The target is the repressor CpxP from an unclassified Vibrio, possibly a single domain of it: MKRLKSRTIEMLILPLVFASTSAIADSHEQEYDEKFHDKCGISMNLDRGMVHQLDLTDEQKAKLKSIREAHKQEKKQTNVNRKVEQKERHQRMQAIVLESEFNHAKANGFAQEVAAIQAERSVQMMKNKHEMLSVLTTEQKAKFVQLQDDRQKECSNKRHQRNDSKMTE

The starting design is a 64-residue minibinder: QPPLSKEEQFMRLVMYIMAAEDRYNDIQEKMEKTEDEDELEDLEDQAQQLMNQLNQALIQVVQQ

Predicted structure:
């Protein structure tokens, strides 16, 4: 009796474990990607163009390269743990969805946990950007902010100029 | 009452956040493997854009 029930539960779980929850969310993902996409969005990256415009010294460039290598090694060391945690969260969501009755308290608690984990990831990205931008002088940081604002305005203006050009032709 | 329940709204946004988390991890894996500076800059831009999208989704989760 217990073995038969265990086999029955195992058979029900096995197909669902291989059935990805991402297939359920696929159409919503595309909708949210379009909704939240910003073609002229803000960037905190020190790309090679920005490095040139800020006149970084060779010493600053070497520090930036060293920080990028350190971040690469940190990501490499932590990546396996993140994948394991992500798989565990997917399995927990499946368990909530598959209960015979929907438990509102469990679902809400899980959603809050996911939001908190993502907020912590955002903070970690900001910390990494802070470390990279720390190679800049106070004057270069001020110029960086202005250059990023100029890039955003120029992106928006190019959209308006294309529309106005079509009207005059 | 036509609007979705609070839990339904959370579950939809949670699904999006978890799918976006999968994509973010894939970008990080590609950044680990690449030695091409052009590809690295492109991947860094993709990661930043995806984080901006995730932060917008997070705001909506908190507001609900």
């Amino acid at each position: 009796m217990k073995r038969l029930k265990s086999r029955t539960i195992e058979m029900l779980i096995l197909p669902l474990v291989f059935a990805s929850t991402s297939a359920i969310a696929d159409s919503h993902e595309q909708e949210y990607d379009e909704k939240f996409h910003d073609k002229c969005g803000i960037s905190m990256n020190l790309d090679r163009g920005m490095v040139h415009q800020l006149d970084l010294t060779d010493e600053q460039k070497a520090k930036l390269k060293s920080i990028r290598e350190a971040h690469k090694q940190e990501k490499k060391q932590t990546n396996v743990n993140r994948k394991v945690e992500q798989k565990e969260r997917h399995q927990r969501m499946q368990a909530i969805v598959l209960e015979s009755e929907f438990n509102h308290a469990k679902a809400n608690g899980f959603a809050q946990e996911v939001a908190a984990i993502q907020a912590e990831r955002s903070v970690q990205m900001m910390k990494n950007k802070h470390e990279m931008l720390s190679v800049l002088t106070t004057e270069q940081k001020a110029k960086f902010v202005q250059l990023q604002d100029d890039r955003q305005k120029e992106c928006s203006n190019k959209r308006h100029q294309r529309n106005d050009s079509k009207m005059t032709e | 009452q036509p609007p979705l329940s609070k839990e339904e709204q959370f579950m939809r946004l949670v699904m999006y956040i978890m799918a976006a988390e999968d994509r973010y991890n894939d970008i990080q894996e590609k950044m680990e493997k690449t030695e091409d500076e052009d590809e690295l800059e492109d991947l860094e831009d993709q990661a930043q854009q995806l984080m901006n999208q995730l932060n917008q989704a997070l705001i909506q989760v908190v507001q609900q």

The site is mostly helical. The binder's two helices cover a nonpolar patch around the target's M93, F110, A111 and V114, and reach a basic stretch that includes R48, K72, K75, R89 and R121. All structures and binding effects here are computed predictions, not measurements. Below, replaced residues belong to the binder, and the partners they touch belong to the target.

Round 1 makes V14P, I17T, M51T and L58Q. The old side chains cover the target's F110 and A111 (V14), V114 and Q118 (I17), R121, S122 and M125 (M51), and A115 and A119 (L58). Predicted affinity decreases sharply, and the starting design stays. No reliable pose emerges, probably because proline disrupts the first helix while the polar replacements remove nonpolar surface.

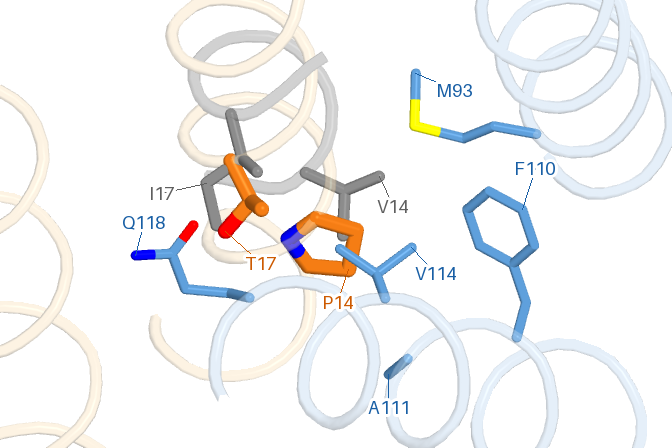
V14P and I17T near target F110, A111, V114 and Q118, with old side chains gray, new ones orange and target residues blue. Each close-up shows one of several predicted models, with close polar atoms joined by dashes; the text follows the consensus of the predictions, so the two can differ.

Round 2 pairs E32I with E41D. E32 rests on the target's K76, while E41 contacts D47 and forms a salt bridge with R48. The pair comes out ahead in the prediction and becomes the current lead. I32 spreads across K75, K76 and N79, and D41 loses the bridge but keeps a hydrogen bond to R48's backbone. Isoleucine may suit the lysines' long carbon stems, though neither replacement is tested alone.

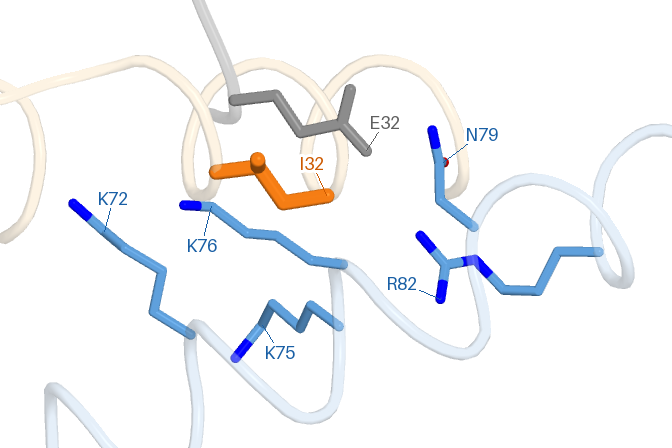
E32I beside target K75, K76 and N79.

Round 3 tries E7A, at a position with no stable partner in the current lead, and Q48M, where glutamine touches the target's S43. This is predicted to impair binding and is dropped. A7 finds F102 and M48 finds M125, but the pose moves and the binder's E37 loses its salt bridge to R48, which may outweigh the new packing.

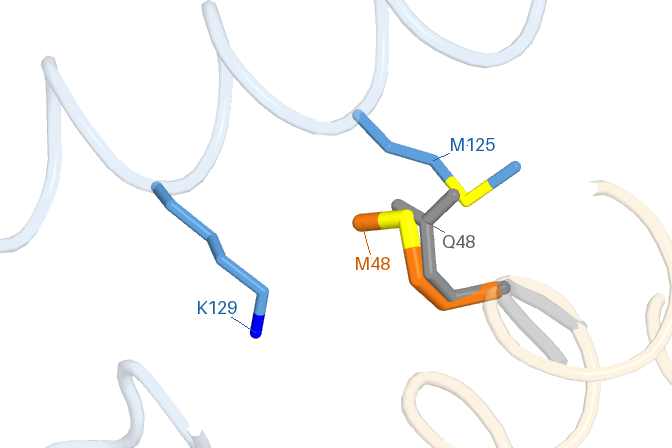
Q48M near target M125 and K129, with the old binder overlaid on the new pose.

Round 4 brings Q1R, K6R, R12H and V14I. Q1 and R12 lack regular partners, K6 grazes the target's L14, and V14 sits on A111 and V114. The prediction is essentially unchanged, so the lead stays. R1 pairs with the target's E31 and H12 meets H28 and Y32, but I14 keeps only A111. Gains and losses may cancel.

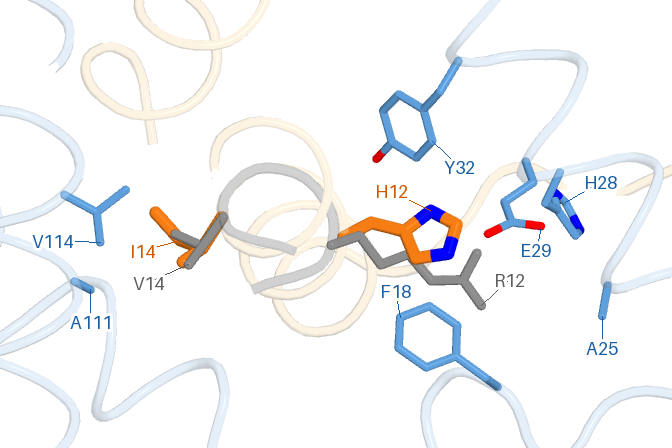
R12H and V14I with target H28, Y32, A111 and V114.

Round 5 combines E7D, F10E, V14A and T34S. E7 is free, F10 lies on the target's I13, A111 and A115, V14 covers A111 and V114, and T34's backbone hydrogen-bonds to K72. By the model, this design is more likely to bind, and all four replacements carry forward. D7 hydrogen-bonds to N108 and E10 to Q112, while A14 and S34 keep the old partners. Alanine may let the helix settle more comfortably against the nonpolar patch.

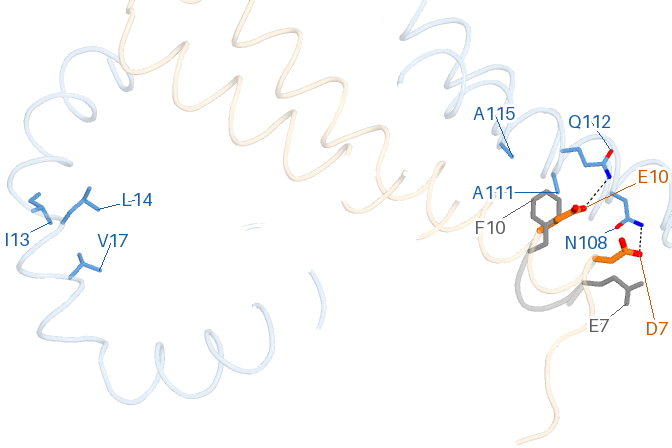
F10E and E7D near target N108, A111, Q112 and A115.

Round 6 restores starting residues with D7E, E10F, I32E and D41E, whose predecessors touch the target's N108, Q112, the K75/K76/N79 cluster and D47/R48, respectively. It scores level with the current lead, which stays. E7 hydrogen-bonds to H104 and E32 to N79, F10 packs against Q112 and A115, and E41 regains its R48 bridge. Only V14A and T34S separate this variant from the start, suggesting that one or both supply much of the predicted gain.

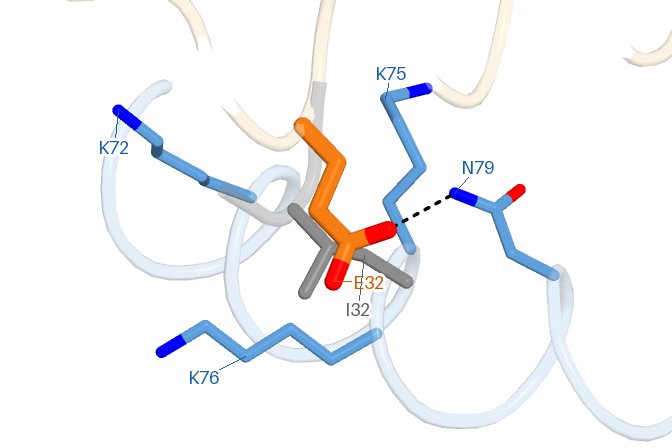
I32E beside target K75, K76 and N79.

Round 7 makes E35R, D36S and D45E. E35 forms a salt bridge with the target's K72, D36 is unengaged, and D45 brushes N45. Predicted affinity holds steady, and nothing is kept. R35 loses the bridge, but E45's new hydrogen bonds to S43 and N45 may compensate.

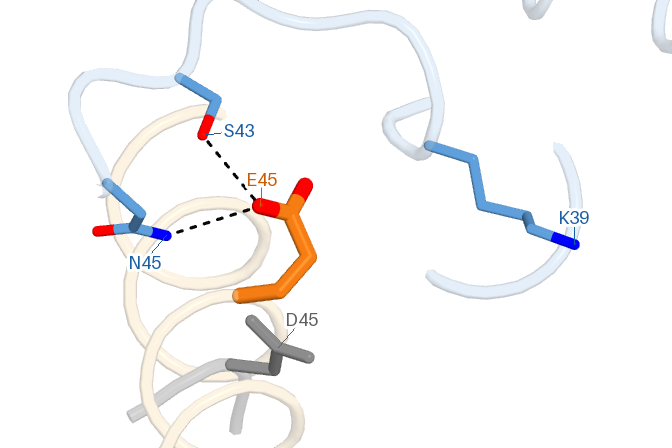
D45E with target K39, S43 and N45.

Round 8 tests D22K, E29D and D41E. D22 hydrogen-bonds to the target's Q86, E29 pairs with K83, and D41 contacts D47 and R48's backbone. The model sees no real difference, leaving the lead in place. K22 only skims Q86, D29 keeps K83 and adds N79, and E41 bridges to R48 again. Either acid seems acceptable at binder position 41.

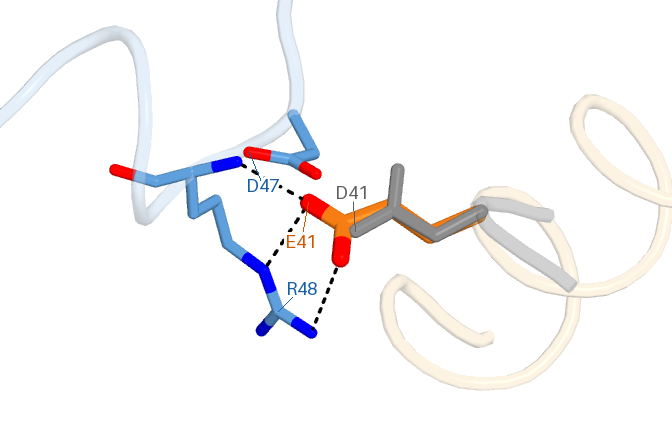
D41E beside target D47 and R48.

Round 9 introduces R12Q and Y16F, replacing two residues with no consistent partners. The prediction is a tie, and the lead is retained. Neither new side chain engages the target, which probably explains the indifference.

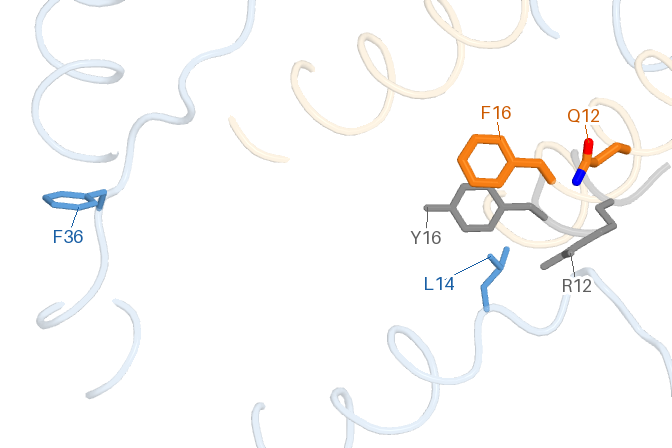
R12Q and Y16F with target L14 and F36.

Round 10 applies E21D, D36Q, E39M and Q53E. Only E21 is engaged, lying against the target's Q86 and R121 and forming salt bridges with R89 and R121. The design scores far below the current lead and is discarded. D21 keeps the bridges but loses the packing, and the other replacements touch nothing. The shorter acid may pull the binder out of position, since its E37 also loses R48.

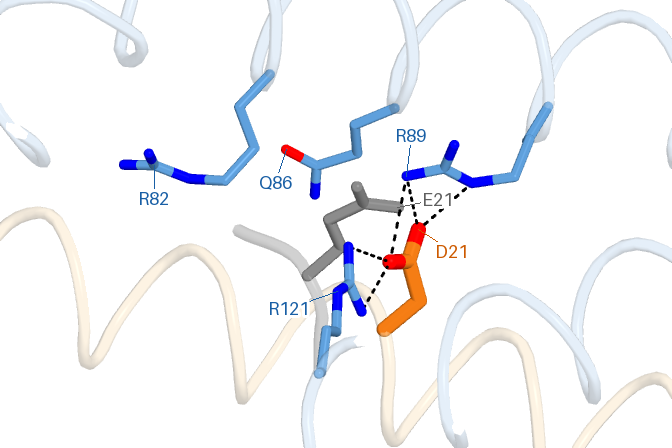
E21D among target Q86, R89 and R121.

Round 11 makes M11I, R12Q and L54T. M11 rests on the target's A107, R12 is free, and L54 lies against Q118. Predicted affinity increases, making this the current lead. I11 lightly brushes A107, N108 and A111, Q12 meets F18, and T54 stays on Q118. The binder's D22 also gains a hydrogen bond to H90, and its Y24 reaches M125. Subtle reseating may be the benefit, and R12Q's earlier tie hints that the other replacements are involved.

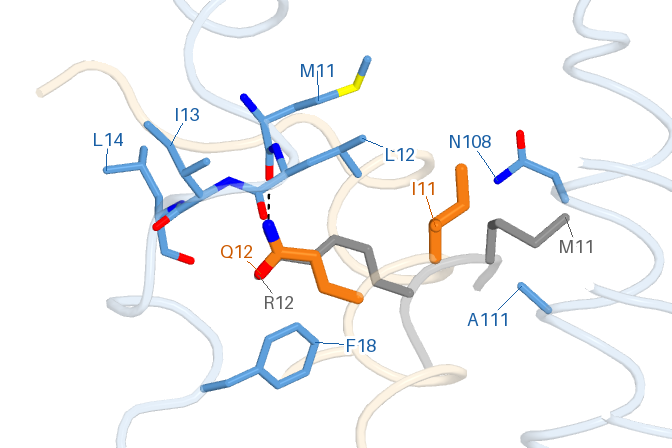
M11I and R12Q near target F18, N108 and A111.

Round 12 tries Q1M, E10Y, Y16F and Y24Q. Q1 is free and E10 skims the target's N108, A111 and Q112; Y16 now covers T21 and I24, and Y24 covers R121 and M125. The set comes out behind in the prediction and is dropped. M1 stays free, Y10 reaches Q112 and A115, F16 moves to V17, and Q24 hardly reaches R121. Losing the aromatic ring at position 24 is a plausible cost.

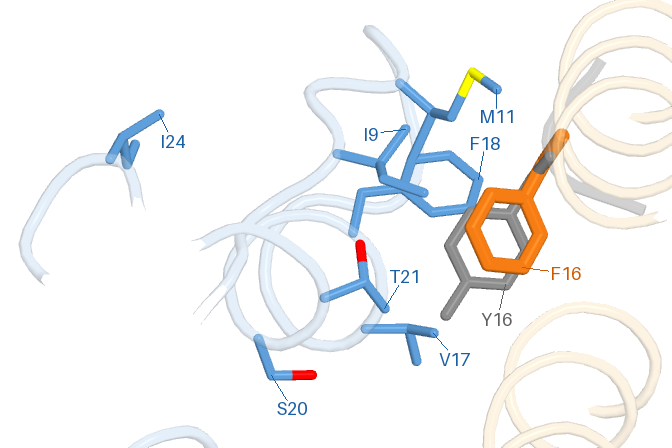
Y16F near target V17, T21 and I24.

Round 13 brings S5H, Q9V, A14V and E35Y. S5 and Q9 are unengaged, A14 sits on the target's A111 and V114, and E35 pairs with K72. The model rates this less likely to bind, so the lead stands. V9 finds the target's I9 and V14 adds F110, while Y35 loses the salt bridge. That bridge was expendable in round 7, so suspicion leans toward the extra bulk at position 14.

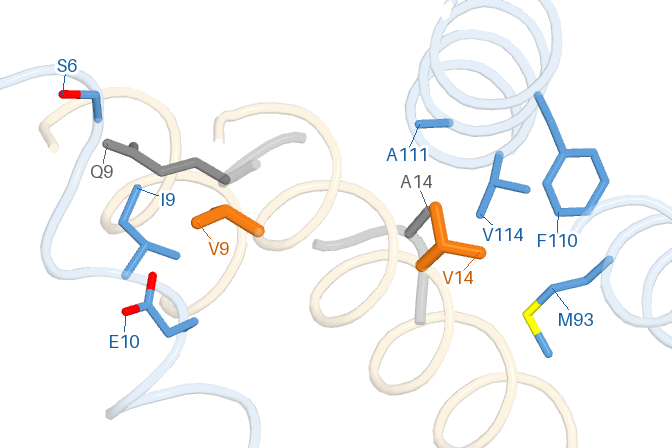
A14V and Q9V with target I9, F110, A111 and V114.

Round 14 combines E21R, N25L, I32F and D42Q. E21 bridges the target's R89 and R121, N25 hydrogen-bonds to Q86, I32 covers K75, K76 and N79, and D42 is free. This is predicted to impair binding severely and is set aside. The binder adopts a different pose, with R21 on H90 and both L25 and F32 detached. Repulsion between R21 and the target's arginines is a likely contributor.

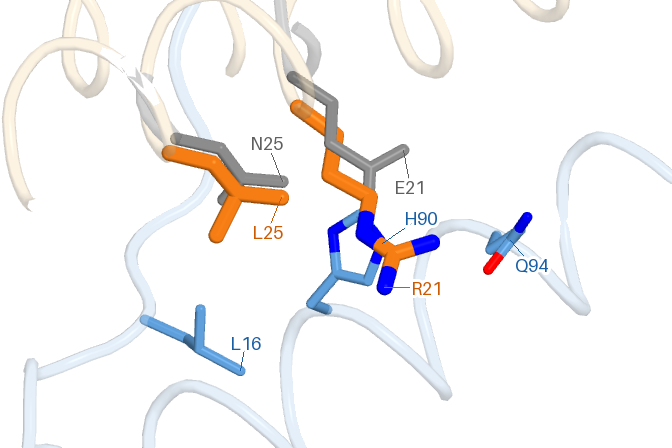
E21R and N25L near target L16, H90 and Q94, with the old binder overlaid on the new pose.

Round 15 pairs Q1M, at the unengaged terminus, with D45F, where aspartate leans on the target's K39. Predicted binding is about the same, and the lead stays. F45 spreads over K39, G41 and S43, but covering this polar loop apparently adds little.

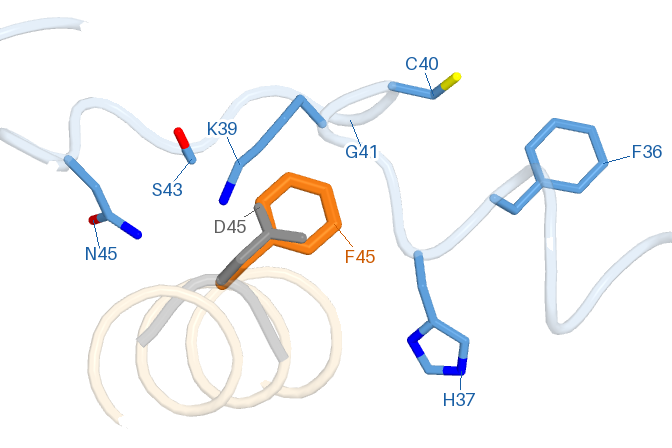
D45F beside target K39, G41 and S43.

Round 16 makes R23P and Q28M, replacing residues that rest on the target's H28 and K75, respectively. The variant scores below the current lead and is not kept. M28 adds R82, but P23 has no partner, and the binder's D22 loses H90. A mid-helix proline probably distorts this important stretch.

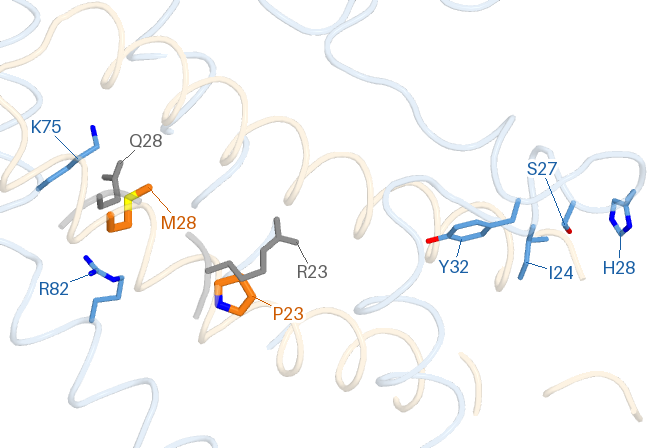
Q28M and R23P with target H28, K75 and R82.

Round 17 tests E10F, L13Y, Q28Y and L50I. E10 grazes the target's N108, A111 and Q112, Q28 touches K75, and both leucines are unengaged. Predicted affinity decreases steeply, so the lead holds. F10 and Y13 both land on A115, Y28 adds R82, and the binder's D45 drifts near the target's like-charged D47. F10 was tolerated in round 6, so the combined bulk may be the problem.

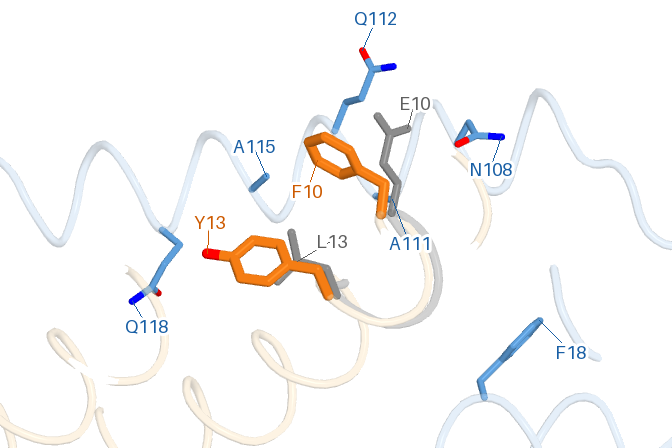
E10F and L13Y near target A111, Q112 and A115.

Round 18 applies L4E, Q12V, Y16L and N55T. L4 touches the target's V17, Q12 touches F18, Y16 covers T21 and I24, and N55 hydrogen-bonds to Q118 and S122. The model finds it less likely to bind, and it is dropped. E4 and L16 disengage, V12 only brushes the target's L16, and T55 loses the hydrogen bonds. Several modest losses probably add up.

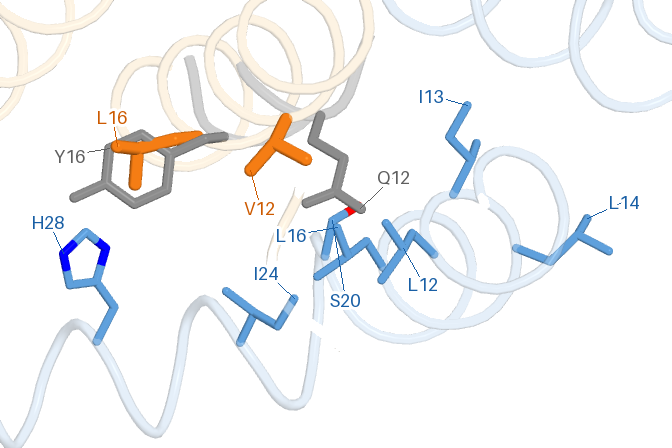
Q12V and Y16L near target L16, S20 and I24.

Round 19 introduces D42S, Q49E and L58P. D42 is free, Q49 lies on the target's F36 and G41, and L58 skims A115 and Q118. It comes out behind in the prediction, leaving the lead unchanged. S42 and P58 have no partners, and E49 only grazes H37, D38 and K39. Lost packing and a proline in the second helix could both contribute.

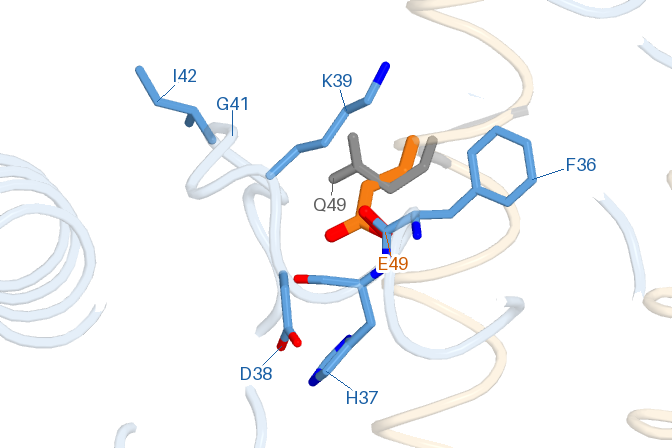
Q49E near target F36, D38, K39 and G41.

The best design overall comes from round 11. It carries E7D, F10E, M11I, R12Q, V14A, E32I, T34S, E41D and L54T, and scores far above the start, with a confidently predicted interface: QPPLSKDEQEIQLAMYIMAAEDRYNDIQEKMIKSEDEDELDDLEDQAQQLMNQTNQALIQVVQQ

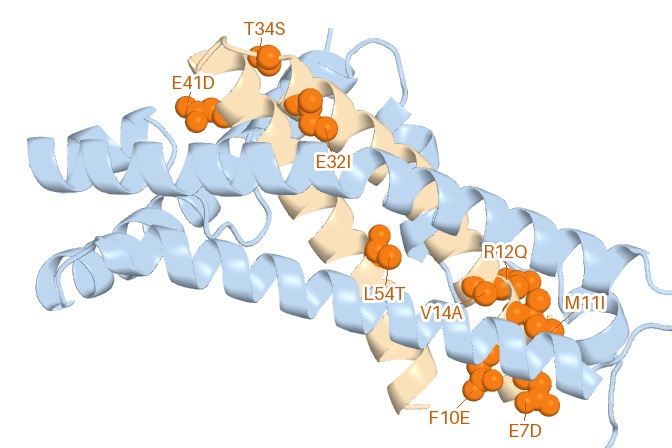
The final complex, with the target pale blue, the binder pale orange and side chains that differ from the start as orange spheres.

For this target, the predictions favor a small residue at binder position 14, facing A111 and V114, with nonpolar I17 and M18 covering the neighboring patch. They favor glutamate at position 21 between the target's R89 and R121, hydrogen-bonding residues at 22 and 25 for Q86, and Y24 and M51 against R121 and M125. Binder acids E29, E37, D38 and E44 complement the target's K83, R48 and R68, while N55 hydrogen-bonds to Q118 and S122. Position 32 appears to accept isoleucine or glutamate, and position 41 either acid.

Most of this evidence comes from grouped replacements. With that caveat, the predictions argue against prolines within the helices, shortening or reversing the charge of E21, and crowding large rings into binder positions 10 and 13 together.